Student: The target is a STAS domain-containing protein from Streptomyces, and the binder is a 64-residue minibinder.

Target: MDRQTVGSVNRGRLRVGVRTEGRSEIVTVAGELDHHTAELLRAPLDDALEQGRARLVIDCSQLEFCDSTGLNVLLGARLKAEAAGGGVHLVSMLPVVARVFEITGADAVFTVHGSMEDALTD

Starting binder: MSERIRARLEFLLSLYLEQIKENGIDPEAAMESLIKILSKKAENEEEKEEVKKEVRKRFEEFLQ

This is the structural model for those sequences.
Amino acid sequence: MDRQTVGSVNRGRLRVGVRTEGRSEIVTVAGELDHHTAELLRAPLDDALEQGRARLVIDCSQLEFCDSTGLNVLLGARLKAEAAGGGVHLVSMLPVVARVFEITGADAVFTVHGSMEDALTD
Amino acid sequence: MSERIRARLEFLLSLYLEQIKENGIDPEAAMESLIKILSKKAENEEEKEEVKKEVRKRFEEFLQ
């Protein structure tokens, strides 16, 4: 079904899921992270931080696009998490997104893991 | 300073300054974080020093 027929741009859809595992708040992201969708990710990250859950693990295995607005959401979460004694871990980035991070230098901003298992045992 | 690290500096600086302006992040902590990150991308010690000086200059200009 072409989602453009429902009055929104399907190209900007992002799906976000949240679960707790141990001390980690695991946030799964699928689709495109941009200025149209950034709030869908910012809100649950901020909510977790307000609840004192400062170890954030972002499962990027289905994240297909990330622009500067998306990077800004992640940077804000990282700075807030670190101020609370935790941090942001990015997991399983696809090559197209990982290239954006490398080109911008953002790969040095976050703790990056190839697998969820590594992120949870770190 | 190489063209590549200058581009990274400009891009990341804009994100960090936005965080200060919009979210009240501590400017000193933001500046030190950005210096650390860009130093990891610098090709040699001379470039690391150039990055540090430029970031400090830009933060001072932003904060007055």

What site does the binder cover?

Tutor: A mostly helical surface, where the target's hydrophobic Leu71, Leu75, Leu79 and Val109 lie among polar Asn72 and charged Arg78, Lys80, Glu102 and Asp107. The binder meets it with its first two helices and their connecting loop. Every structure, gain, loss and tie we discuss is a computational estimate, not a measurement. We compare each design with the best so far, called the reference.

Student: Would the Ile37Ser variant outcompete the starting binder for the target?

Tutor: Yes, it is predicted to, and it becomes the reference. On binder helix 2, Ile37 rests against the target's Ala108 and Val109. Serine keeps both contacts and adds a hydrogen bond to the Ala108 backbone. Binder Lys40 also bonds to that backbone, and binder Leu12 reaches Val109, so the smaller side chain may let this particular design settle closer.

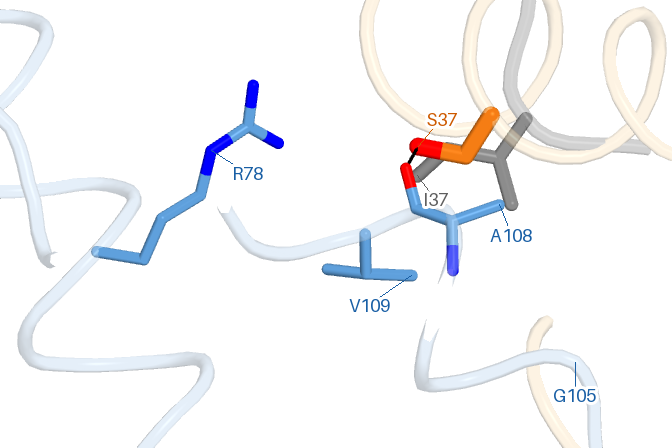
Ile37Ser, with the old side chain gray, the new one orange, and target Arg78, Gly105, Ala108 and Val109 blue. These views use one predicted model apiece and draw its polar contacts as dashes; a bond that most other predictions lack is treated as absent in the text.

Student: Is Phe11Ser expected to increase the binder's affinity for the target?

Tutor: No, a large decrease is expected. Phe11, on binder helix 1, lays its ring against target Ser68, Leu71 and Thr104. Serine offers only a hydrogen bond to the Thr104 backbone, and binder Arg8 shifts its salt bridge from target Glu102 to Asp107. A small polar group apparently cannot replace the ring's broad packing.

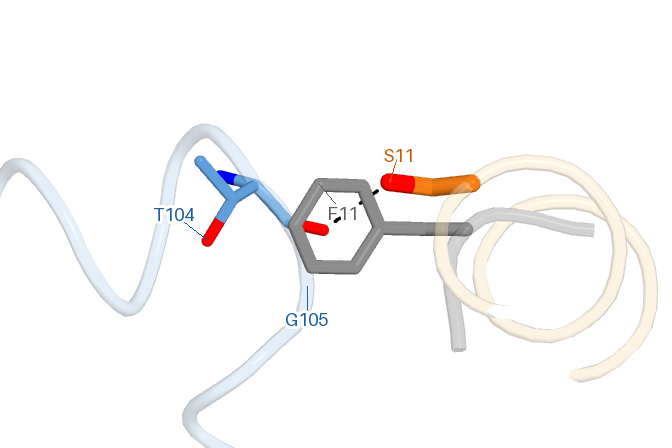
Phe11Ser near target Thr104 and Gly105, with the old binder overlaid on the new pose.

Student: Gain, loss or no change from Leu12Trp/Gln19Asn/Ser33Asp/Arg56Glu?

Tutor: A predicted gain, and all four join Ser37 in the reference. On binder helix 1, Leu12 touches only target Gly105 and Val109. The larger tryptophan spans Leu71, Leu75, Ala106, Val109 and Phe110, and hydrogen bonds to the Thr104 backbone.

On helix 2, binder Asp33 turns a hydrogen bond with target Arg78 into a salt bridge, though it sits near the similarly charged Glu82. Binder Asn19 keeps target Asn72 and Leu79 but lets go of Leu75 and Gly76, while position 56, on helix 3, has no lasting contact either way. Binder Arg8 loses its salt bridge to target Glu102, and binder Ser37 its hold on Ala108. Tryptophan filling a hydrophobic patch is an appealing explanation, but no substitution here can be credited alone.

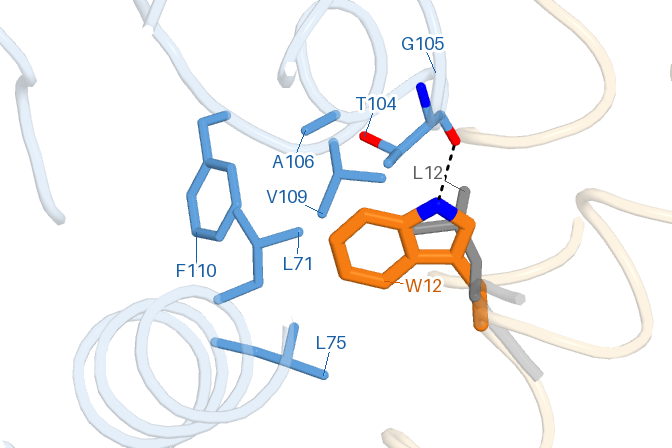
Leu12Trp among target Leu71, Leu75, Thr104, Ala106, Val109 and Phe110.

Student: Does Arg4Gly/Leu15Met/Tyr16Leu/Glu18Leu hurt or help binding?

Tutor: It hurts predicted binding badly. All four lie on binder helix 1. Tyr16 lies against target Leu75 and Leu79 and hydrogen bonds to Arg78, whereas leucine retains only Leu79. Binder Leu18 drops glutamate's bond to target Asn72, although Met15 adds contact with target Leu71. Position 4 stays off the target, but glycine can loosen a helix. Any of those costs could contribute.

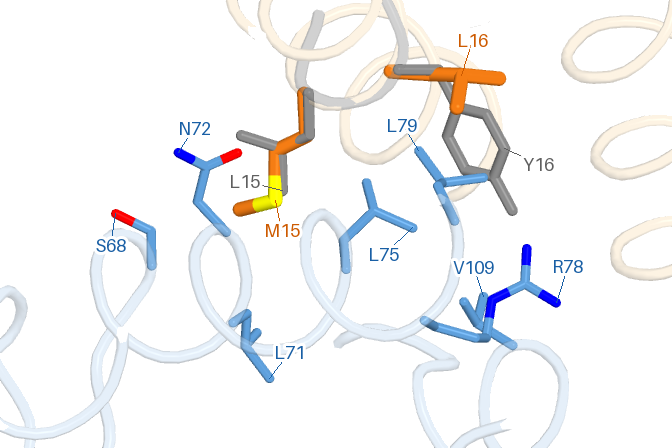
Leu15Met and Tyr16Leu with target Leu71, Asn72, Leu75, Arg78 and Leu79.

Student: Would Arg8Lys/Tyr16Arg/Asp33Met/Lys41Arg outcompete the reference?

Tutor: No, it is predicted to lose heavily, and its placement is too uncertain to describe new contacts. In the reference, binder Arg8 bonds to the target's Glu102 backbone, Lys41 pairs with target Asp107, and Tyr16 and Asp33 both engage target Arg78. Putting a positive charge near Arg78 while removing its acidic partner could be costly, though that is only an inference.

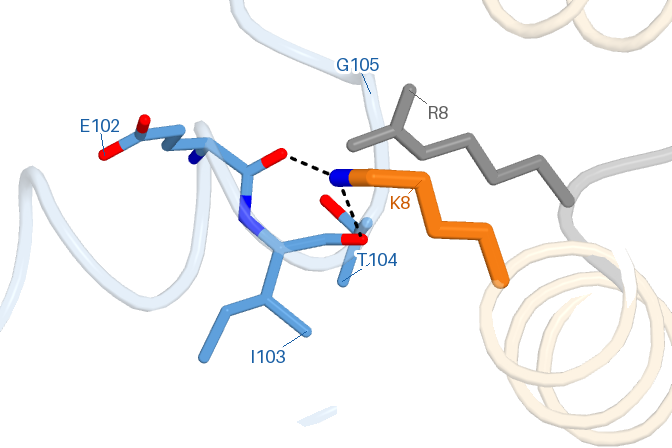
Arg8Lys beside target Glu102, Ile103, Thr104 and Gly105.

Student: Should we expect Leu15Glu to raise affinity?

Tutor: No, little change is expected, so the reference stands. Binder Leu15 leans on target Asn72, and glutamate hydrogen bonds to it instead. Meanwhile binder Glu18 and Asn19 lose their own bonds to Asn72, and Asn19 leaves target Leu79. The new bond seems merely to replace others.

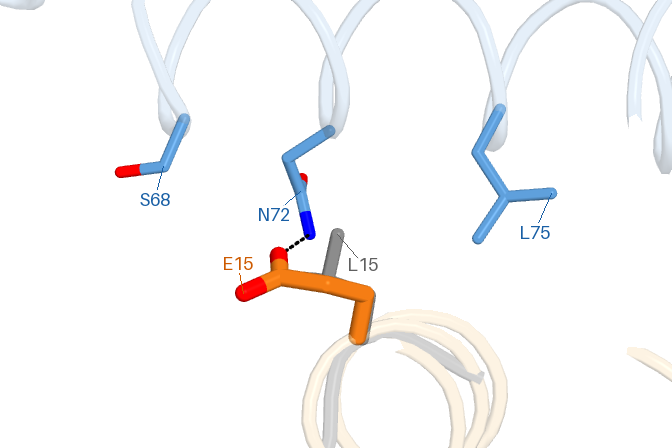
Leu15Glu with target Ser68, Asn72 and Leu75.

Student: Is Glu18Asp a gain, a loss or no change?

Tutor: No change is predicted. Binder Glu18 hydrogen bonds to target Asn72, while aspartate, with the same charge but one carbon less, makes no persistent contact. That suggests the bond is worth little, as is common when water can serve as an alternative partner.

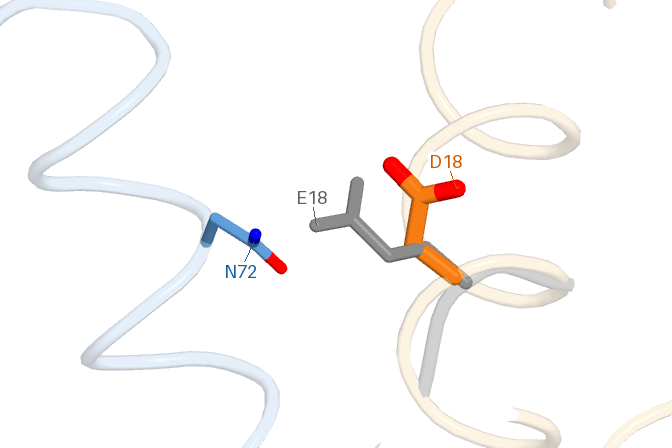
Glu18Asp and target Asn72.

Student: Tell me whether Ser37Val hurts or helps binding.

Tutor: Neither, by prediction. In this reference, binder Ser37 touches only target Val109. Valine adds Ala108, but binder Trp12 loses contact with target Phe110. The two small packing changes may offset each other.

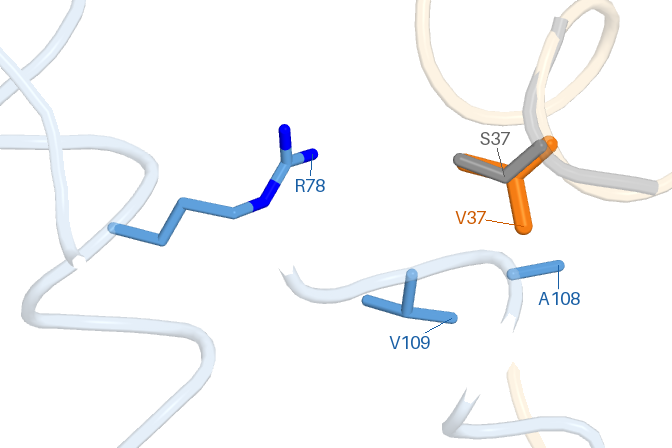
Ser37Val near target Arg78, Ala108 and Val109.

Student: Would Asn23Glu beat the reference to the target?

Tutor: Plausibly not; they are modelled as evenly matched. Asn23, at the end of binder helix 1, touches target Lys80. Glutamate makes that a salt bridge but also approaches the target's negative Asp46, so repulsion may cancel the attraction. Contact with target Leu79 also passes from binder Asn19 to Asp33.

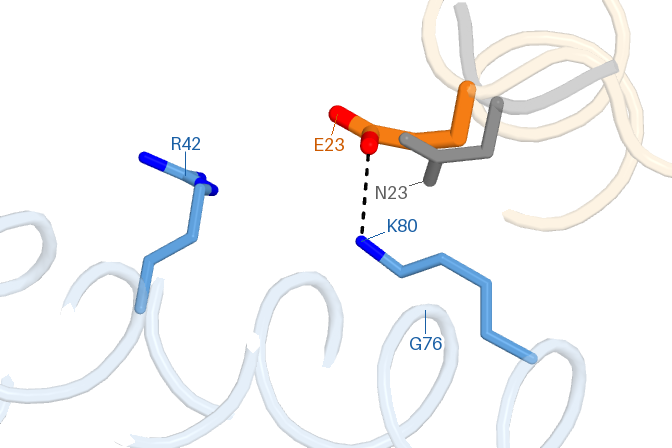
Asn23Glu with target Arg42, Gly76 and Lys80.

Student: Is Asn19Val expected to increase affinity?

Tutor: No, it is expected to stay about level. Binder Asn19 bonds to target Asn72 and touches Leu79, whereas valine nestles against Asn72 and Leu75. Binder Glu22 and Asn23 pick up hydrogen bonds to target Asn72 and Lys80 respectively, while Trp12 loses target Leu75. This stretch seems to have several comparable arrangements.

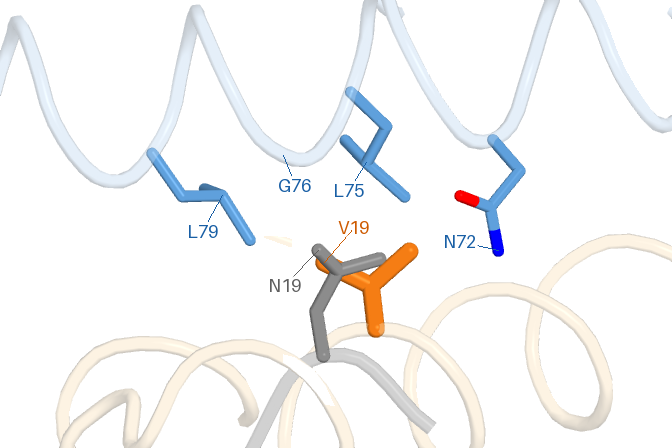
Asn19Val beside target Asn72, Leu75, Gly76 and Leu79.

Student: Gain, loss or no change from Arg8Leu/Lys21Glu/Asn23Glu/Ile25Met?

Tutor: No change in computed binding. Binder Leu8 keeps target Thr104 but gives up arginine's contact with Gly105 and its bond to the Glu102 backbone. Binder Glu23 forms a salt bridge with target Lys80, and Met25, in the loop, adds target Gly76 to Leu79 and Lys80. Binder position 21 stays out of the interface. These effects may cancel, or each may be small.

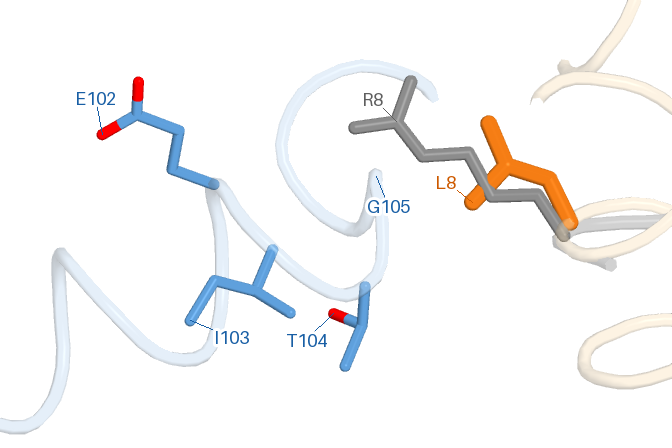
Arg8Leu with target Glu102, Ile103, Thr104 and Gly105.

Student: Does Arg8Met/Trp12Val/Asp33Ser/Lys41Phe help binding or hurt it?

Tutor: It is predicted to hurt greatly. Of the patch that binder Trp12 covers, valine reaches only target Val109, and the Thr104 backbone bond disappears. Binder Ser33 reduces the salt bridge with target Arg78 to a hydrogen bond, Phe41 cannot pair with target Asp107, and Met8 moves over to target Ala108. Losing hydrophobic packing and charge pairing together probably explains the drop, in unknown proportions.

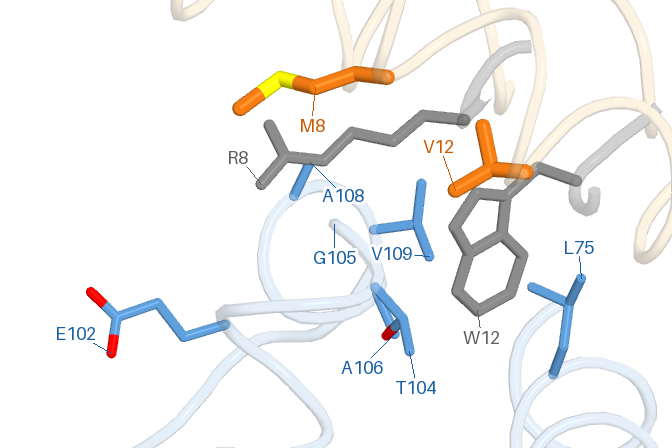
Trp12Val and Arg8Met with target Leu75, Glu102, Thr104, Ala108 and Val109.

Student: Would Arg8His/Asn23Glu/Ile25Met/Ser37Pro outcompete the reference?

Tutor: No, it is expected to lose. Binder His8 bonds to the target backbone at Ile103 instead of Glu102, and Glu23 pairs with target Lys80, which position 25 no longer touches. Binder Pro37 contacts target Ala108 and Val109, but Lys40 loses its grip on Ala108, and Glu18 its bond to target Asn72. Proline lacks the backbone hydrogen a helix uses, so it may distort helix 2, though its effect is not isolated.

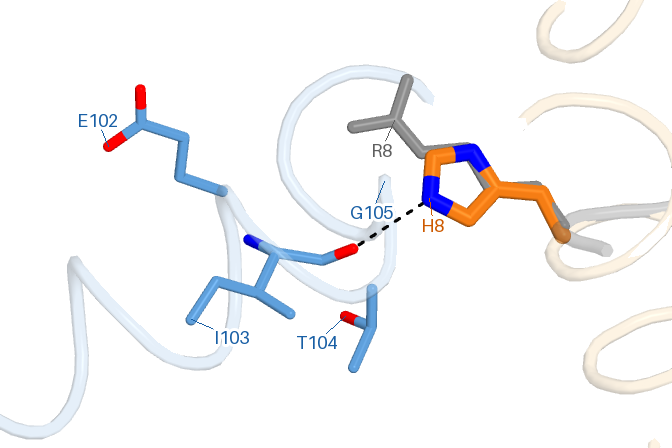
Arg8His near target Glu102, Ile103, Thr104 and Gly105.

Student: Is higher affinity expected from Ser37Ile, which restores the starting residue?

Tutor: No, about the same is expected. Like valine, binder Ile37 adds target Ala108 to Val109, while Trp12 loses target Phe110. Serine's earlier advantage thus seems to depend on its surroundings, perhaps because its bond to the Ala108 backbone is already absent from this reference.

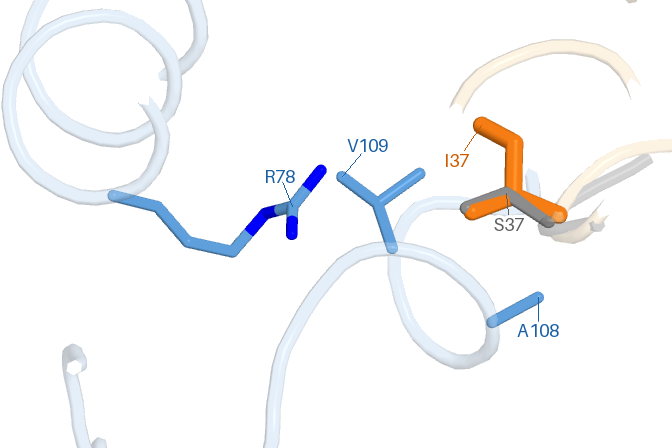
Ser37Ile beside target Arg78, Ala108 and Val109.

Student: Does Arg4Ile bring a gain, a loss or no change?

Tutor: No predicted change. Early in binder helix 1, neither arginine nor isoleucine holds on to the target, so exchanging a charge for a hydrophobic group there presumably leaves the interface alone.

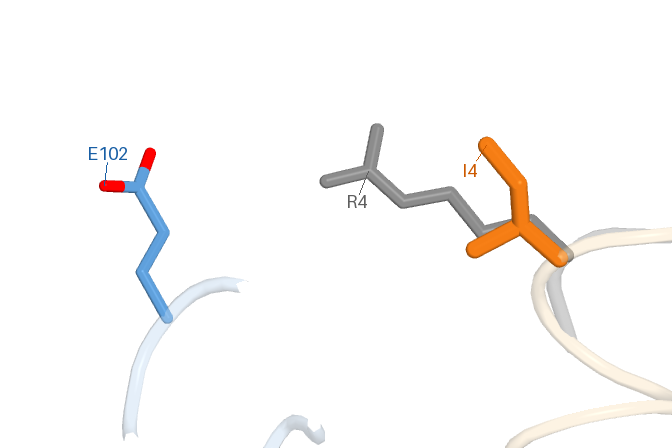
Arg4Ile and target Glu102.

Student: Say whether Arg8Val hurts or helps binding.

Tutor: Neither, as modelled. Binder Val8 retains target Thr104 but loses Gly105 and the Glu102 backbone bond, which binder Arg4 takes over. Binder Glu18 also releases target Asn72. Arginine looks dispensable at position 8, possibly helped by having a stand-in one helical turn away.

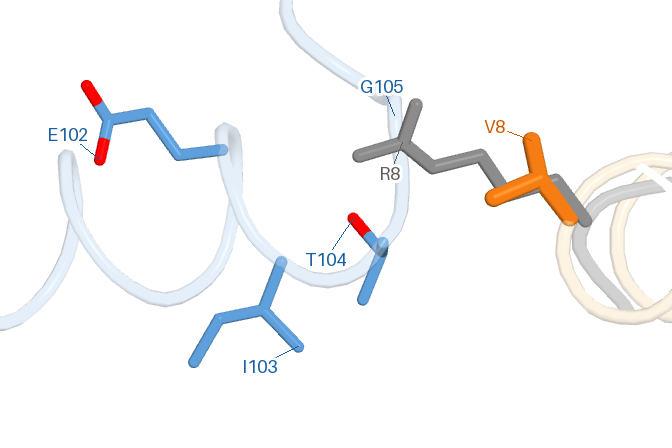
Arg8Val with target Glu102, Ile103, Thr104 and Gly105.

Student: Would the Leu15Phe variant outcompete the reference?

Tutor: Plausibly not; the prediction is a tie. Binder Phe15 keeps leucine's contact with target Asn72 and extends to Ser68. Both partners are polar, so the ring may find little hydrophobic surface to bury.

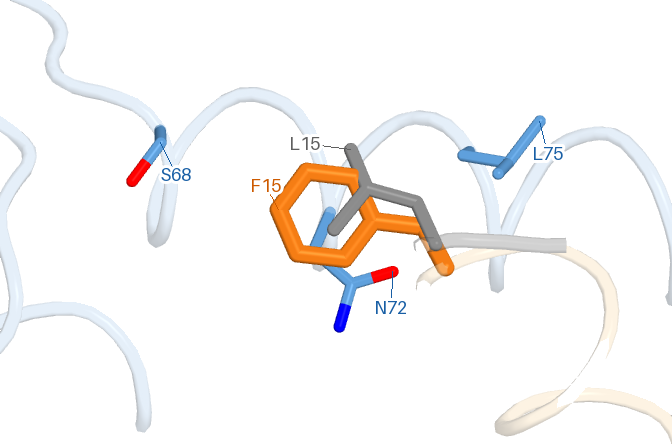
Leu15Phe near target Ser68, Asn72 and Leu75.

Student: Is Arg8Thr/Tyr16Val/Asn19Met/Lys40Trp expected to increase affinity?

Tutor: No, a steep decrease is expected, and there is no reliable bound arrangement from which to read contacts. In the reference, these binder residues hydrogen bond to target Glu102, Arg78, Asn72 and Ala108 respectively. Positions 8 and 19 each tolerate valine, so suspicion falls on losing Tyr16, which also covers target Leu75 and Leu79, or on the bulky Trp40.

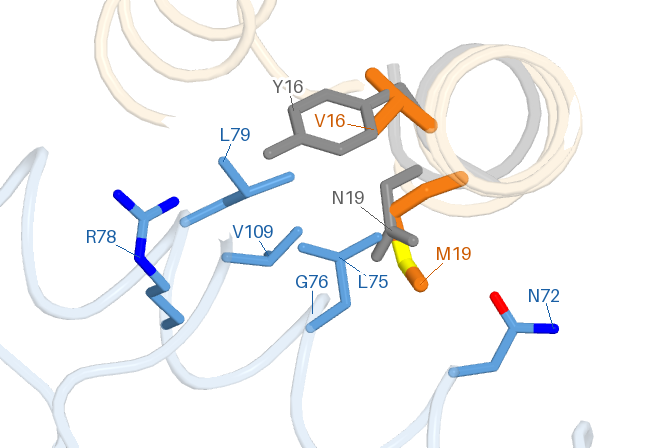
Asn19Met and Tyr16Val with target Asn72, Leu75, Arg78 and Leu79.

Student: Which design is best overall?

Tutor: The one carrying Leu12Trp/Gln19Asn/Ser33Asp/Ile37Ser/Arg56Glu. It is predicted to bind far better than the start, and its interface is modelled with confidence.

Its sequence: MSERIRARLEFWLSLYLENIKENGIDPEAAMEDLIKSLSKKAENEEEKEEVKKEVEKRFEEFLQ

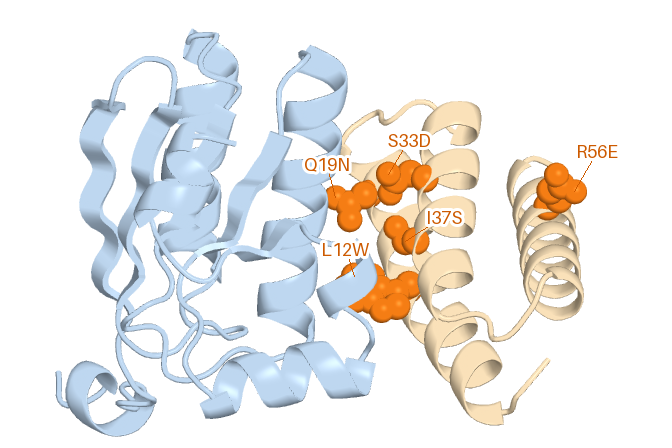
The whole final complex, with the target pale blue, the binder pale orange and side chains that differ from the start as orange spheres.

Student: What does this target want from a binder?

Tutor: The predictions favor aromatic side chains on binder helix 1: Phe11 against target Leu71 and Thr104, Trp12 across the patch around target Leu75, Val109 and Phe110, and Tyr16 linking target Leu75, Leu79 and Arg78. Only Phe11 is supported by a single substitution; the evidence for the others comes from combined changes. On helix 2, the favored design has acidic Asp33 facing target Arg78, basic Lys41 facing target Asp107, and Lys40 bonding to the target's Ala108 backbone.

Binder positions 4, 8, 15, 18, 19 and 23 accept some variation without predicted benefit, and in the final setting position 37 takes serine, valine or isoleucine about equally. The predictions argue against shrinking or replacing the aromatics and, less directly, against removing the helix 2 salt bridges or putting glycine or proline into the helices.